The target was phosphoglycolate phosphatase from Acidaminococcaceae.

Target sequence: MKYLFWDIDGTLLLTQRAGIDALKESMRIRYGKNDFEFSHSLAGRTDSFIIKNAITEIKGKCTASDAAGLLITYNKILPQFLATHKGSLLPNVNETLDFLSTKKDYCSALLTGNCSRAAYEKVSYYGVQKYFNYQLSTFGEISEDRKILAQAALQKLYVQNPEINSNDIYIIGDTPHDIMCANSIGVKCLIVTAGSSYTEAQLNEYKPWKIISCLPRNPQIFLDLLEE

Starting minibinder sequence: SVHINLSIKGKMKFLEELAEDMKENKIFRKYVDEKFQEIKEKYPDDEKAQEKILNEMIDVADDFSGTNEPARKKIEKKAN

Here is the predicted structure of the unmutated complex.
């Protein structure tokens, strides 16, 4: 059995800023902050990290009720932003996931900085929600630290399949954070650059297992790549 | 709105079980802990305030269940 842990933003799809704009509007609704400007790069961060830092910046600290309240607001308004922004699946994503779903030796799950409701809303809006094992998936509520998400994913997988070989575990992503997460738990990272904001040269510095420009149009080529 | 017909102790037990079922959801876990502490510190003898807080927590619990099947099923079962 091979296990593929997919990142969402930049790997499966691009929302054309629906996520960041929904979060900005959530800051306006909850705290009156018009057009809130994030003081950190959001790429590869978890929603837990982003929420805590945004609230701490305006209040000096972030209580559990602050984080919960902002997340509830964000989850409620995100679908409207997905509908108004012209986002899309990245090339060949649907065909690849569908082909994998026909193979008994492959399992797809999510490993994402998105909180679980937002992750589900995004994959559902673009029609790929049916391809993922949600019990094996990890989401941004787990930790502010993305490496802890990767550790949790591996731990859950070993509980379910104690004999799993790390060579049969793949993180599919588009950022240095995906590569660092994979390396930290000793699994393969496949980088797909089609939706990445990073150059191949920048990504290669982090020593991924493989880099490709795009998921192949013929999904058998993708499976053959994983079998090498 | 969600109507759950439980005593105050029953509502606290239900929320604790949901937080355990959703133990990877650290945002929800911390929210439940904070609200239980608020009840103990600010409203130890005010059952009306306690029940209001617990009902609000139950009302938002589904927003945190996400794709967690055990938690979602417990919420649906108690929601009648």
């Amino acid at each position: 059995m091979k296990y593929l842990f997919w990142d969402i933003d930049g790997t499966l799809l691009l929302t054309q800023r629906a996520g960041i704009d929904a979060l900005k509007e959530s800051m306006r609704i909850r705290y009156g902050k018009n057009d809130f400007e994030f003081s950190h790069s959001l790429a590869g961060r978890t929603d837990s990290f982003i929420i805590k830092n945004a609230i701490t910046e305006i209040k000096g600290k972030c209580t559990a009720s602050d984080a919960a309240g902002l997340l509830i607001t964000y989850n409620k308004i995100l679908p409207q932003f997905l509908a108004t922004h012209k986002g899309s699946l990245l090339p060949n994503v649907n065909e690849t996931l569908d082909f994998l779903s026909t193979k008994k030796d492959y399992c797809s799950a999510l490993l994402t900085g998105n909180c679980s409701r937002a992750a589900y809303e995004k994959v559902s809006y673009y029609g790929v929600q049916k391809y993922f094992n949600y019990q094996l998936s990890t989401f941004g509520e787990i930790s502010e630290d993305r490496k802890i998400l990767a550790q949790a994913a591996l731990q859950k997988l070993y509980v379910q399949n104690p004999e799993i070989n790390s060579n049969d575990i793949y993180i599919i992503g588009d950022t240095p954070h995906d590569i660092m997460c994979a390396n930290s738990i000793g699994v393969k990272c496949l980088i797909v650059t089609a939706g990445s904001s990073y150059t191949e040269a920048q990504l290669n510095e982090y020593k991924p297992w493989k880099i490709i420009s795009c998921l192949p149009r013929n999904p058998q080529i993708f499976l053959d790549l994983l079998e090498e | 709105s969600v109507h759950i017909n439980l005593s105050i102790k029953g509502k606290m037990k239900f929320l604790e079980e949901l937080a355990e079922d959703m133990k990877e959801n650290k945002i929800f876990r911390k929210y439940v802990d904070e609200k239980f502490q608020e009840i103990k510190e600010k409203y130890p003898d005010d059952e009306k305030a306690q029940e209001k807080i617990l009902n609000e927590m139950i009302d938002v619990a589904d927003d945190f269940s996400g794709t967690n099947e055990p938690a979602r099923k417990k919420i649906e079962k108690k929601a009648n």

Every structure and binding outcome described here came from computation, not from experiment.

## Variant 1: Y31N

The mutation Y31N, in binder helix 2, was strongly disfavored by the calculation. Y31 had rested against target A68, and with asparagine the binder could not be placed reliably. A short polar amide probably covered the alanine methyl group much less well than an aromatic ring.

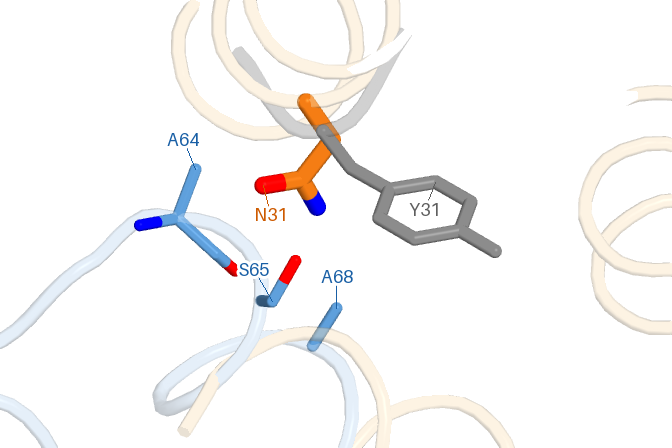
Y31N overlaid on the earlier pose, with the old side chain in gray, the new one in orange and target A64, S65 and A68 in blue. In every panel, a dashed line is a polar contact in that particular model; the text goes by what most predictions agree on, which may be fewer bonds.

## Variant 2: E34T

The E34T variant was predicted to bind far worse than the starting design. E34, in binder helix 2, had lain against target A64 and hydrogen-bonded to the backbone of A64 and S65 and to the S65 side chain. The variant had no dependable pose, perhaps because threonine lacked both the reach and the charge of glutamate.

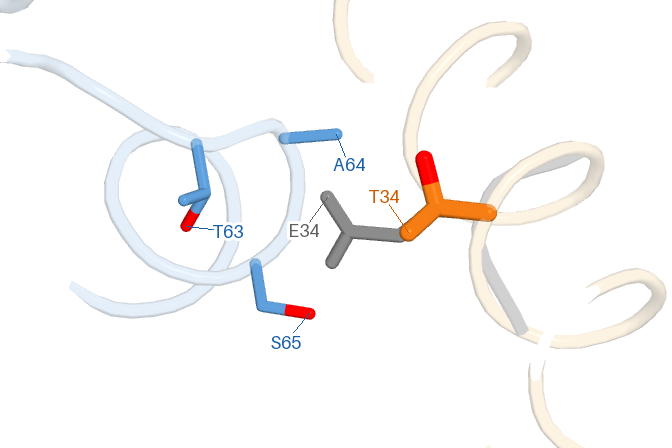
E34T overlaid on the earlier pose, beside target T63, A64 and S65.

## Variant 3: E34I

At the same position, E34I was predicted to be severely damaging, and the binding arrangement became uncertain. An isoleucine side chain cannot form hydrogen bonds, so the result suggested that hydrophobic contact with target A64 could not replace the polar interactions of glutamate.

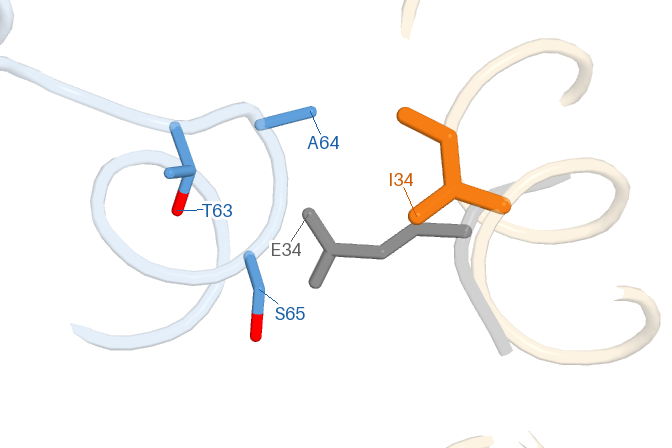
E34I with target T63, A64 and S65.

## Variant 4: I27H

By the model, I27H made the design much less likely to bind. I27, in binder helix 2, had nestled among target A67, A68, L71 and E141, whereas the histidine variant yielded no trustworthy complex. A flat, polar ring was probably a poor match for this largely aliphatic patch.

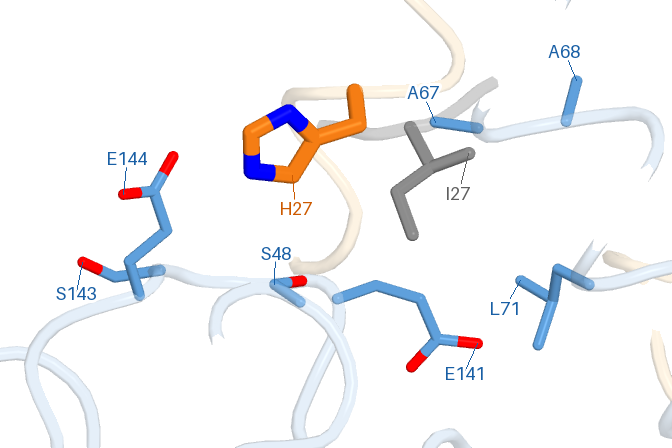
I27H overlaid on the earlier pose, among target residues including A67, A68, L71 and E141.

## Variant 5: I27T

The calculation also strongly disfavored I27T, leaving the binder's placement unresolved. Threonine retained the branched shape of isoleucine but was shorter and carried a hydroxyl, which likely reduced nonpolar contact with target A67, A68 and L71.

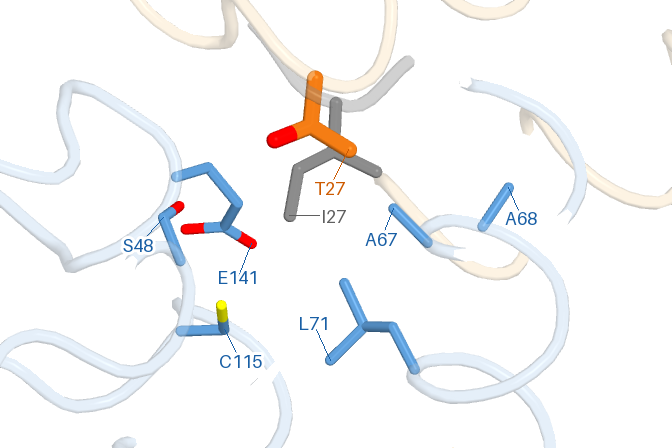
I27T overlaid on the earlier pose, near target A67, A68, L71 and E141.

## Variant 6: Y31Q

With Y31Q, predicted binding was far worse than for the starting design, and no convincing pose emerged. Glutamine was longer than the asparagine tried earlier, but neither amide substituted for tyrosine. Together they pointed to a need for a broad, less polar surface over target A68.

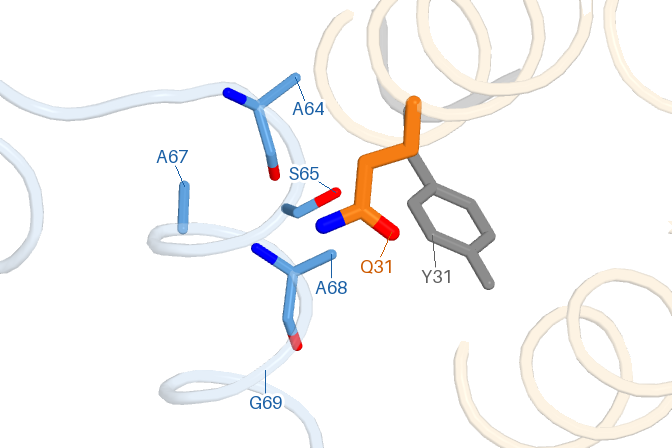
Y31Q overlaid on the earlier pose, beside target A64, S65, A67, A68 and G69.

## Variant 7: K35Y

K35Y, in binder helix 2, was predicted to be highly damaging. K35 had only grazed target S65, yet the tyrosine variant could not be positioned with confidence. That marginal contact did not explain so large an effect.

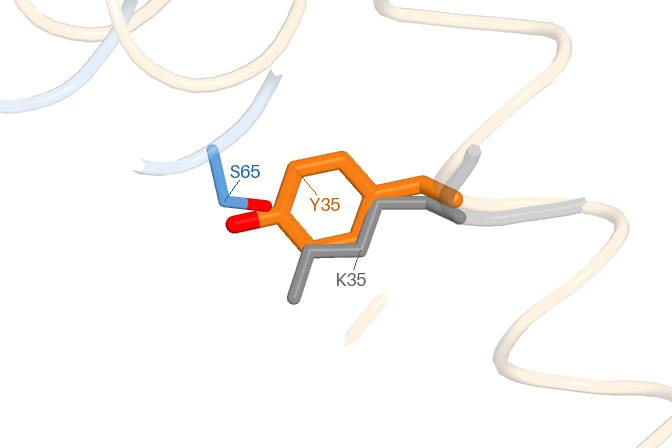
K35Y overlaid on the earlier pose, next to target S65.

## Variant 8: N25Q

The N25Q variant was much less likely to bind, according to the model. N25, in the binder loop before helix 2, had leaned on target E141. Glutamine kept the amide and added a methylene, but the complex became poorly defined. The longer, more flexible side chain may have fitted this loop less well.

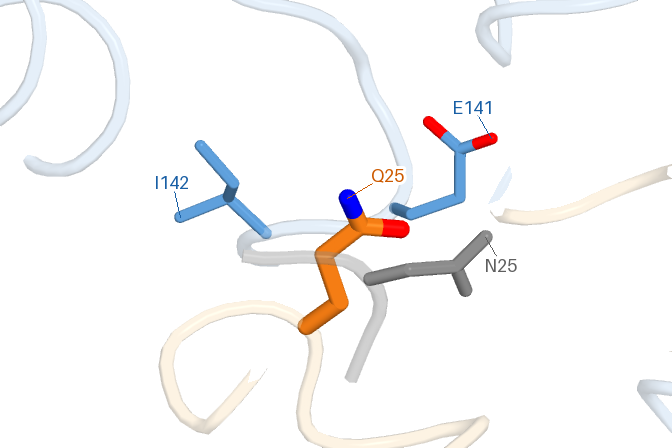
N25Q with target E141 and I142.

## Variant 9: E24G

E24G, in the same binder loop, was heavily disfavored by the calculation. E24 had lain against target I142 and K156 and formed a salt bridge with the lysine, whereas the glycine variant had no reliable pose. Loss of the charge pair, loss of packing and a looser backbone could all have contributed.

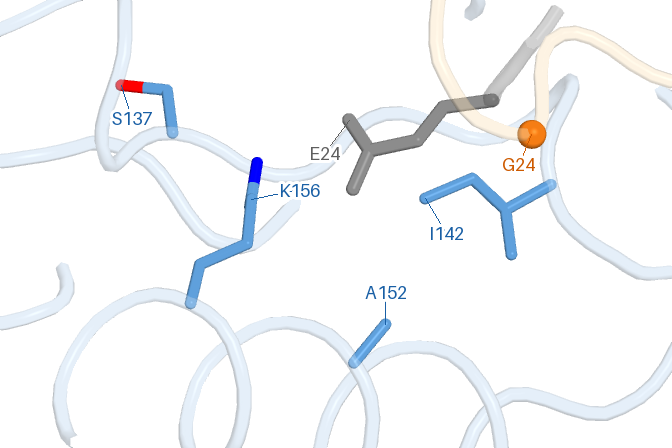
E24G with target S137, I142, A152 and K156.

## Variant 10: I27E

Predicted binding fell sharply with I27E, and the model settled on no clear arrangement. In the original pose, the new carboxylate would have faced nonpolar target A67, A68 and L71 and the like-charged E141. As with histidine and threonine, the result was consistent with a need for a hydrophobic side chain.

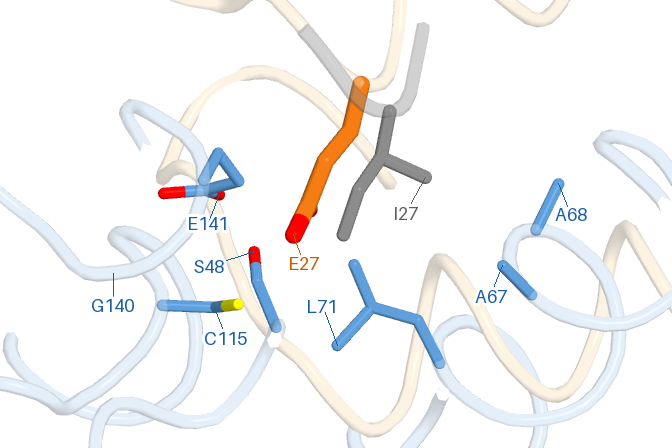
I27E overlaid on the earlier pose, among target residues including A67, A68, L71 and E141.

## Variant 11: V60Y

V60Y, in binder helix 3, was predicted to bind far worse. The compact valine had sat against target I72, and the tyrosine variant gave no credible complex, possibly because the ring was too large for the space. The starting design remained the best design so far.

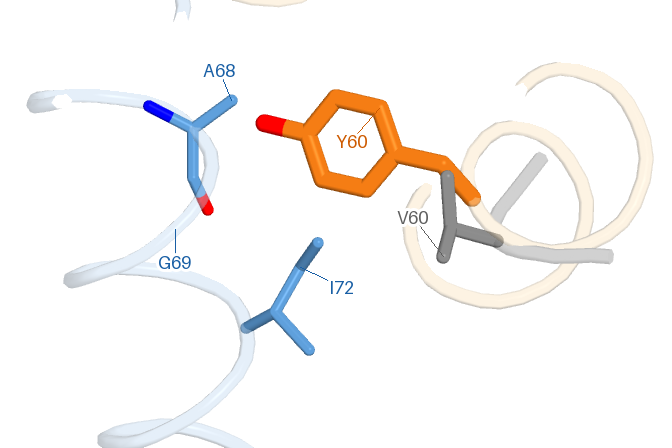
V60Y overlaid on the earlier pose, beside target A68, G69 and I72.

## Variant 12: K9E

The charge reversal K9E, in binder helix 1, was predicted to be advantageous and was carried forward. Neither lysine nor glutamate made persistent contact with the target, and elsewhere a backbone hydrogen bond from binder D62 to target R117 disappeared. The contacts therefore did not explain the gain, although an effect on the binder's fold or overall charge was possible.

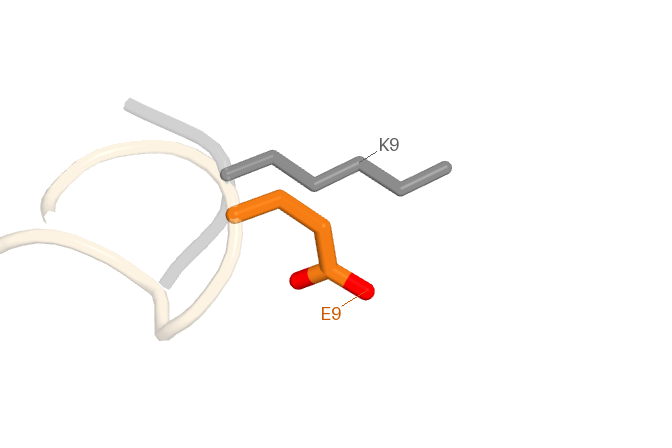
K9E, with no target residue near enough to be drawn.

## Variant 13: K26S

Added to the K9E design, K26S was predicted to be tolerated, with essentially no change, and was not retained. K26, at the start of binder helix 2, had touched target I142 and shared a main-chain hydrogen bond with E141. Serine preserved that bond and exchanged the packing for hydrogen bonds to the backbone of E141 and I142, while binder D63 gained a hydrogen bond to target N75. These gains and losses apparently balanced.

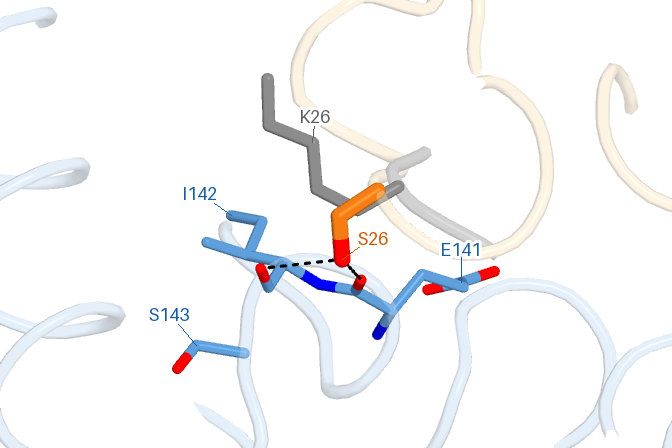
K26S with target E141, I142 and S143.

## Variant 14: E34Q

The calculation strongly disfavored E34Q relative to the K9E design. Glutamine still lay against target A64 and bonded to the backbone of A64 and S65, but the hydrogen bond to the S65 side chain was lost. These residues began a target helix, where exposed backbone NH groups generally suit a negative charge. Taken with E34T and E34I, this suggested that the carboxylate itself mattered, beyond side-chain length.

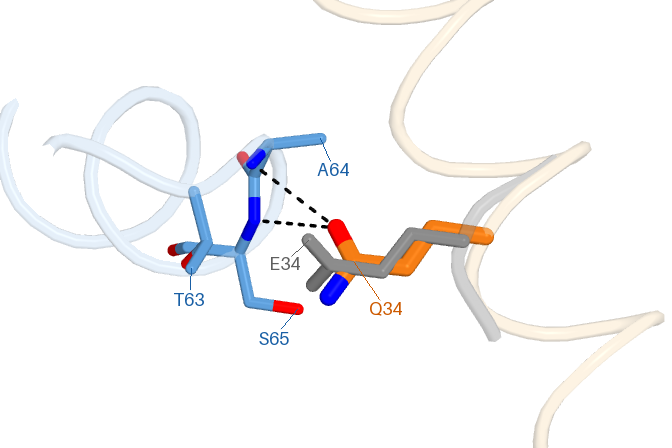
E34Q with target T63, A64 and S65.

## Variant 15: N25H

The N25H variant was predicted to bind far better, and the mutation joined K9E in the best design so far. Like asparagine, histidine rested on target E141. Elsewhere, binder D63 gained a hydrogen bond to target N75 and a backbone hydrogen bond to target R117, while binder E34 lost its bond to the backbone of target A64.

The rigid imidazole may have suited E141 better than the amide of either asparagine or glutamine, subtly reseating the binder. The N75 bond alone was an unlikely explanation, since it had also appeared with K26S without a predicted benefit.

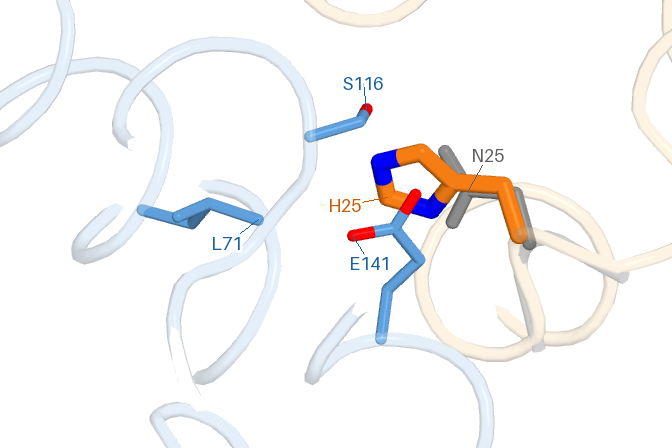
N25H with target L71, S116 and E141.

## Variant 16: G66V

G66V was favored by the calculation and was kept alongside K9E and N25H. In the binder loop after helix 3, glycine had scarcely reached target R117. Valine lay against both R117 and Y120, and the neighboring binder residue T67 gained contact with target S116 and F139. The branched side chain probably supplied nonpolar surface for the arginine stem and tyrosine ring, and may also have stiffened the loop.

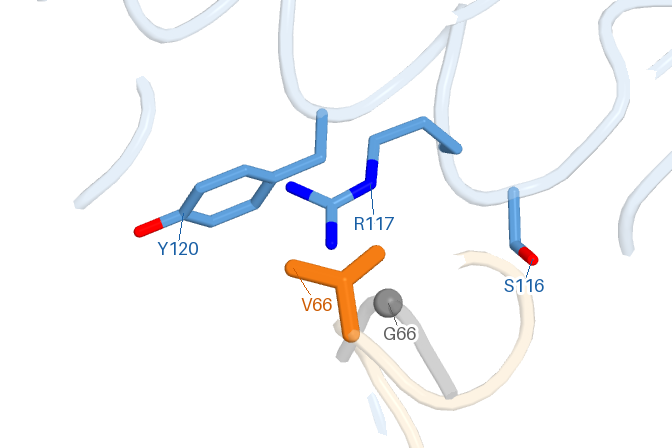
G66V with target S116, R117 and Y120.

## Variant 17: E69S

Compared with the best design so far, E69S was much less likely to bind in the model, and it was not kept. E69, in binder helix 4, had made no lasting contact with the target, yet the serine variant's pose was uncertain. The contacts offered no explanation.

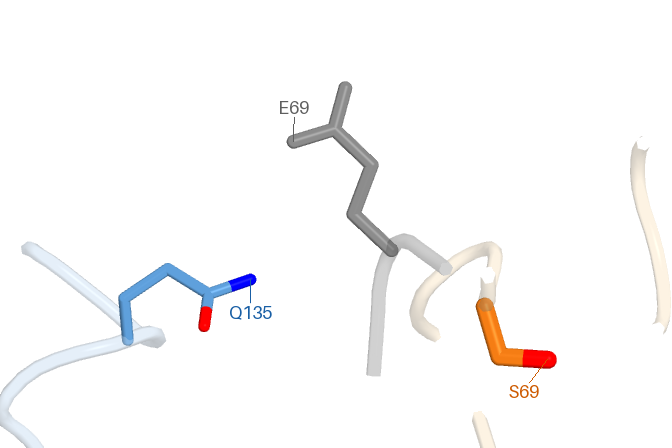
E69S overlaid on the earlier pose, near target Q135.

## Variant 18: I27T

I27T, this time in the design carrying K9E, N25H and G66V, was predicted to be severely damaging and was not retained. A pose was obtained, but threonine only brushed target A64 and E141, giving up the packing of isoleucine against A67, A68 and L71.

The change extended to neighboring binder residues: E24 no longer packed against target K156, and K26 lost both its main-chain bond to target E141 and its contact with I142. New contacts from binder Y31 to target A64 and S65, and from binder D63 to target R117, did not compensate. I27 thus appeared to hold the adjacent segment in place as well as covering its own patch.

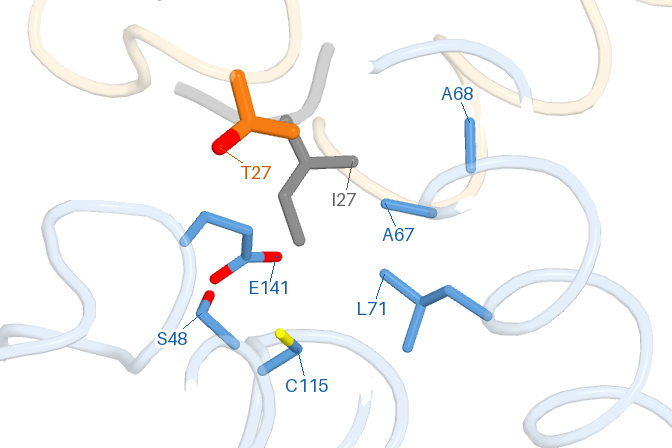
I27T with target S48, A67, A68, L71, C115 and E141.

## The resulting design

The best design overall carried K9E, N25H and G66V, and was predicted to bind far better than the start. Its interface was modelled with confidence and again included the hydrogen bond from binder E34 to the backbone of target A64.

Final sequence: SVHINLSIEGKMKFLEELAEDMKEHKIFRKYVDEKFQEIKEKYPDDEKAQEKILNEMIDVADDFSVTNEPARKKIEKKAN

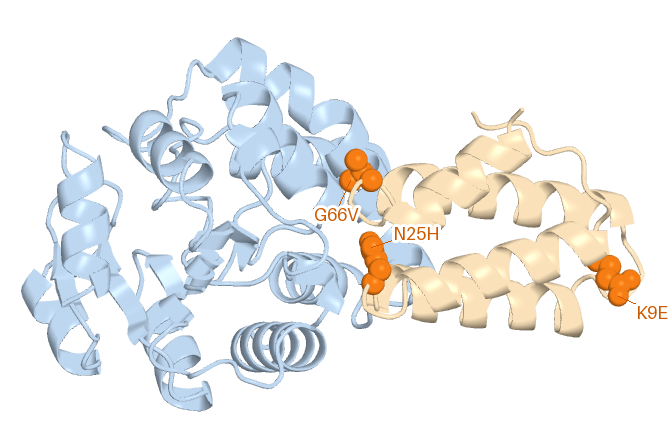
The whole final complex, with the target in pale blue, the binder in pale orange and the side chains that differ from the start as orange spheres.

## What the predictions favored

The predictions favored a hydrophobic center over target A67, A68, L71 and I72, supplied by binder I27, Y31, V60 and F64. The preferred side chains were aliphatic at 27, aromatic at 31 and compact at 60, while F64 was never varied. A small hydrophobic residue at binder position 66 extended the packing to target R117 and Y120, with binder T67 covering target S116, Y120, Y134 and F139.

Around that center, the model preferred specific polar partners: binder E34 at the target helix beginning with A64 and S65, binder E24 opposite target K156, and binder H25 against target E141. Binder D63, also never varied, linked to target N75 and R117. Binder position 26 bonded to target E141 through its main chain and accepted either lysine or serine.

The calculations argued against polar or charged residues at binder position 27, amides at 31, glutamine at 25, glycine at 24, tyrosine at 35 or 60, and loss of the carboxylate at 34. They also favored glutamate at binder positions 9 and 69, although neither made steady contact with the target.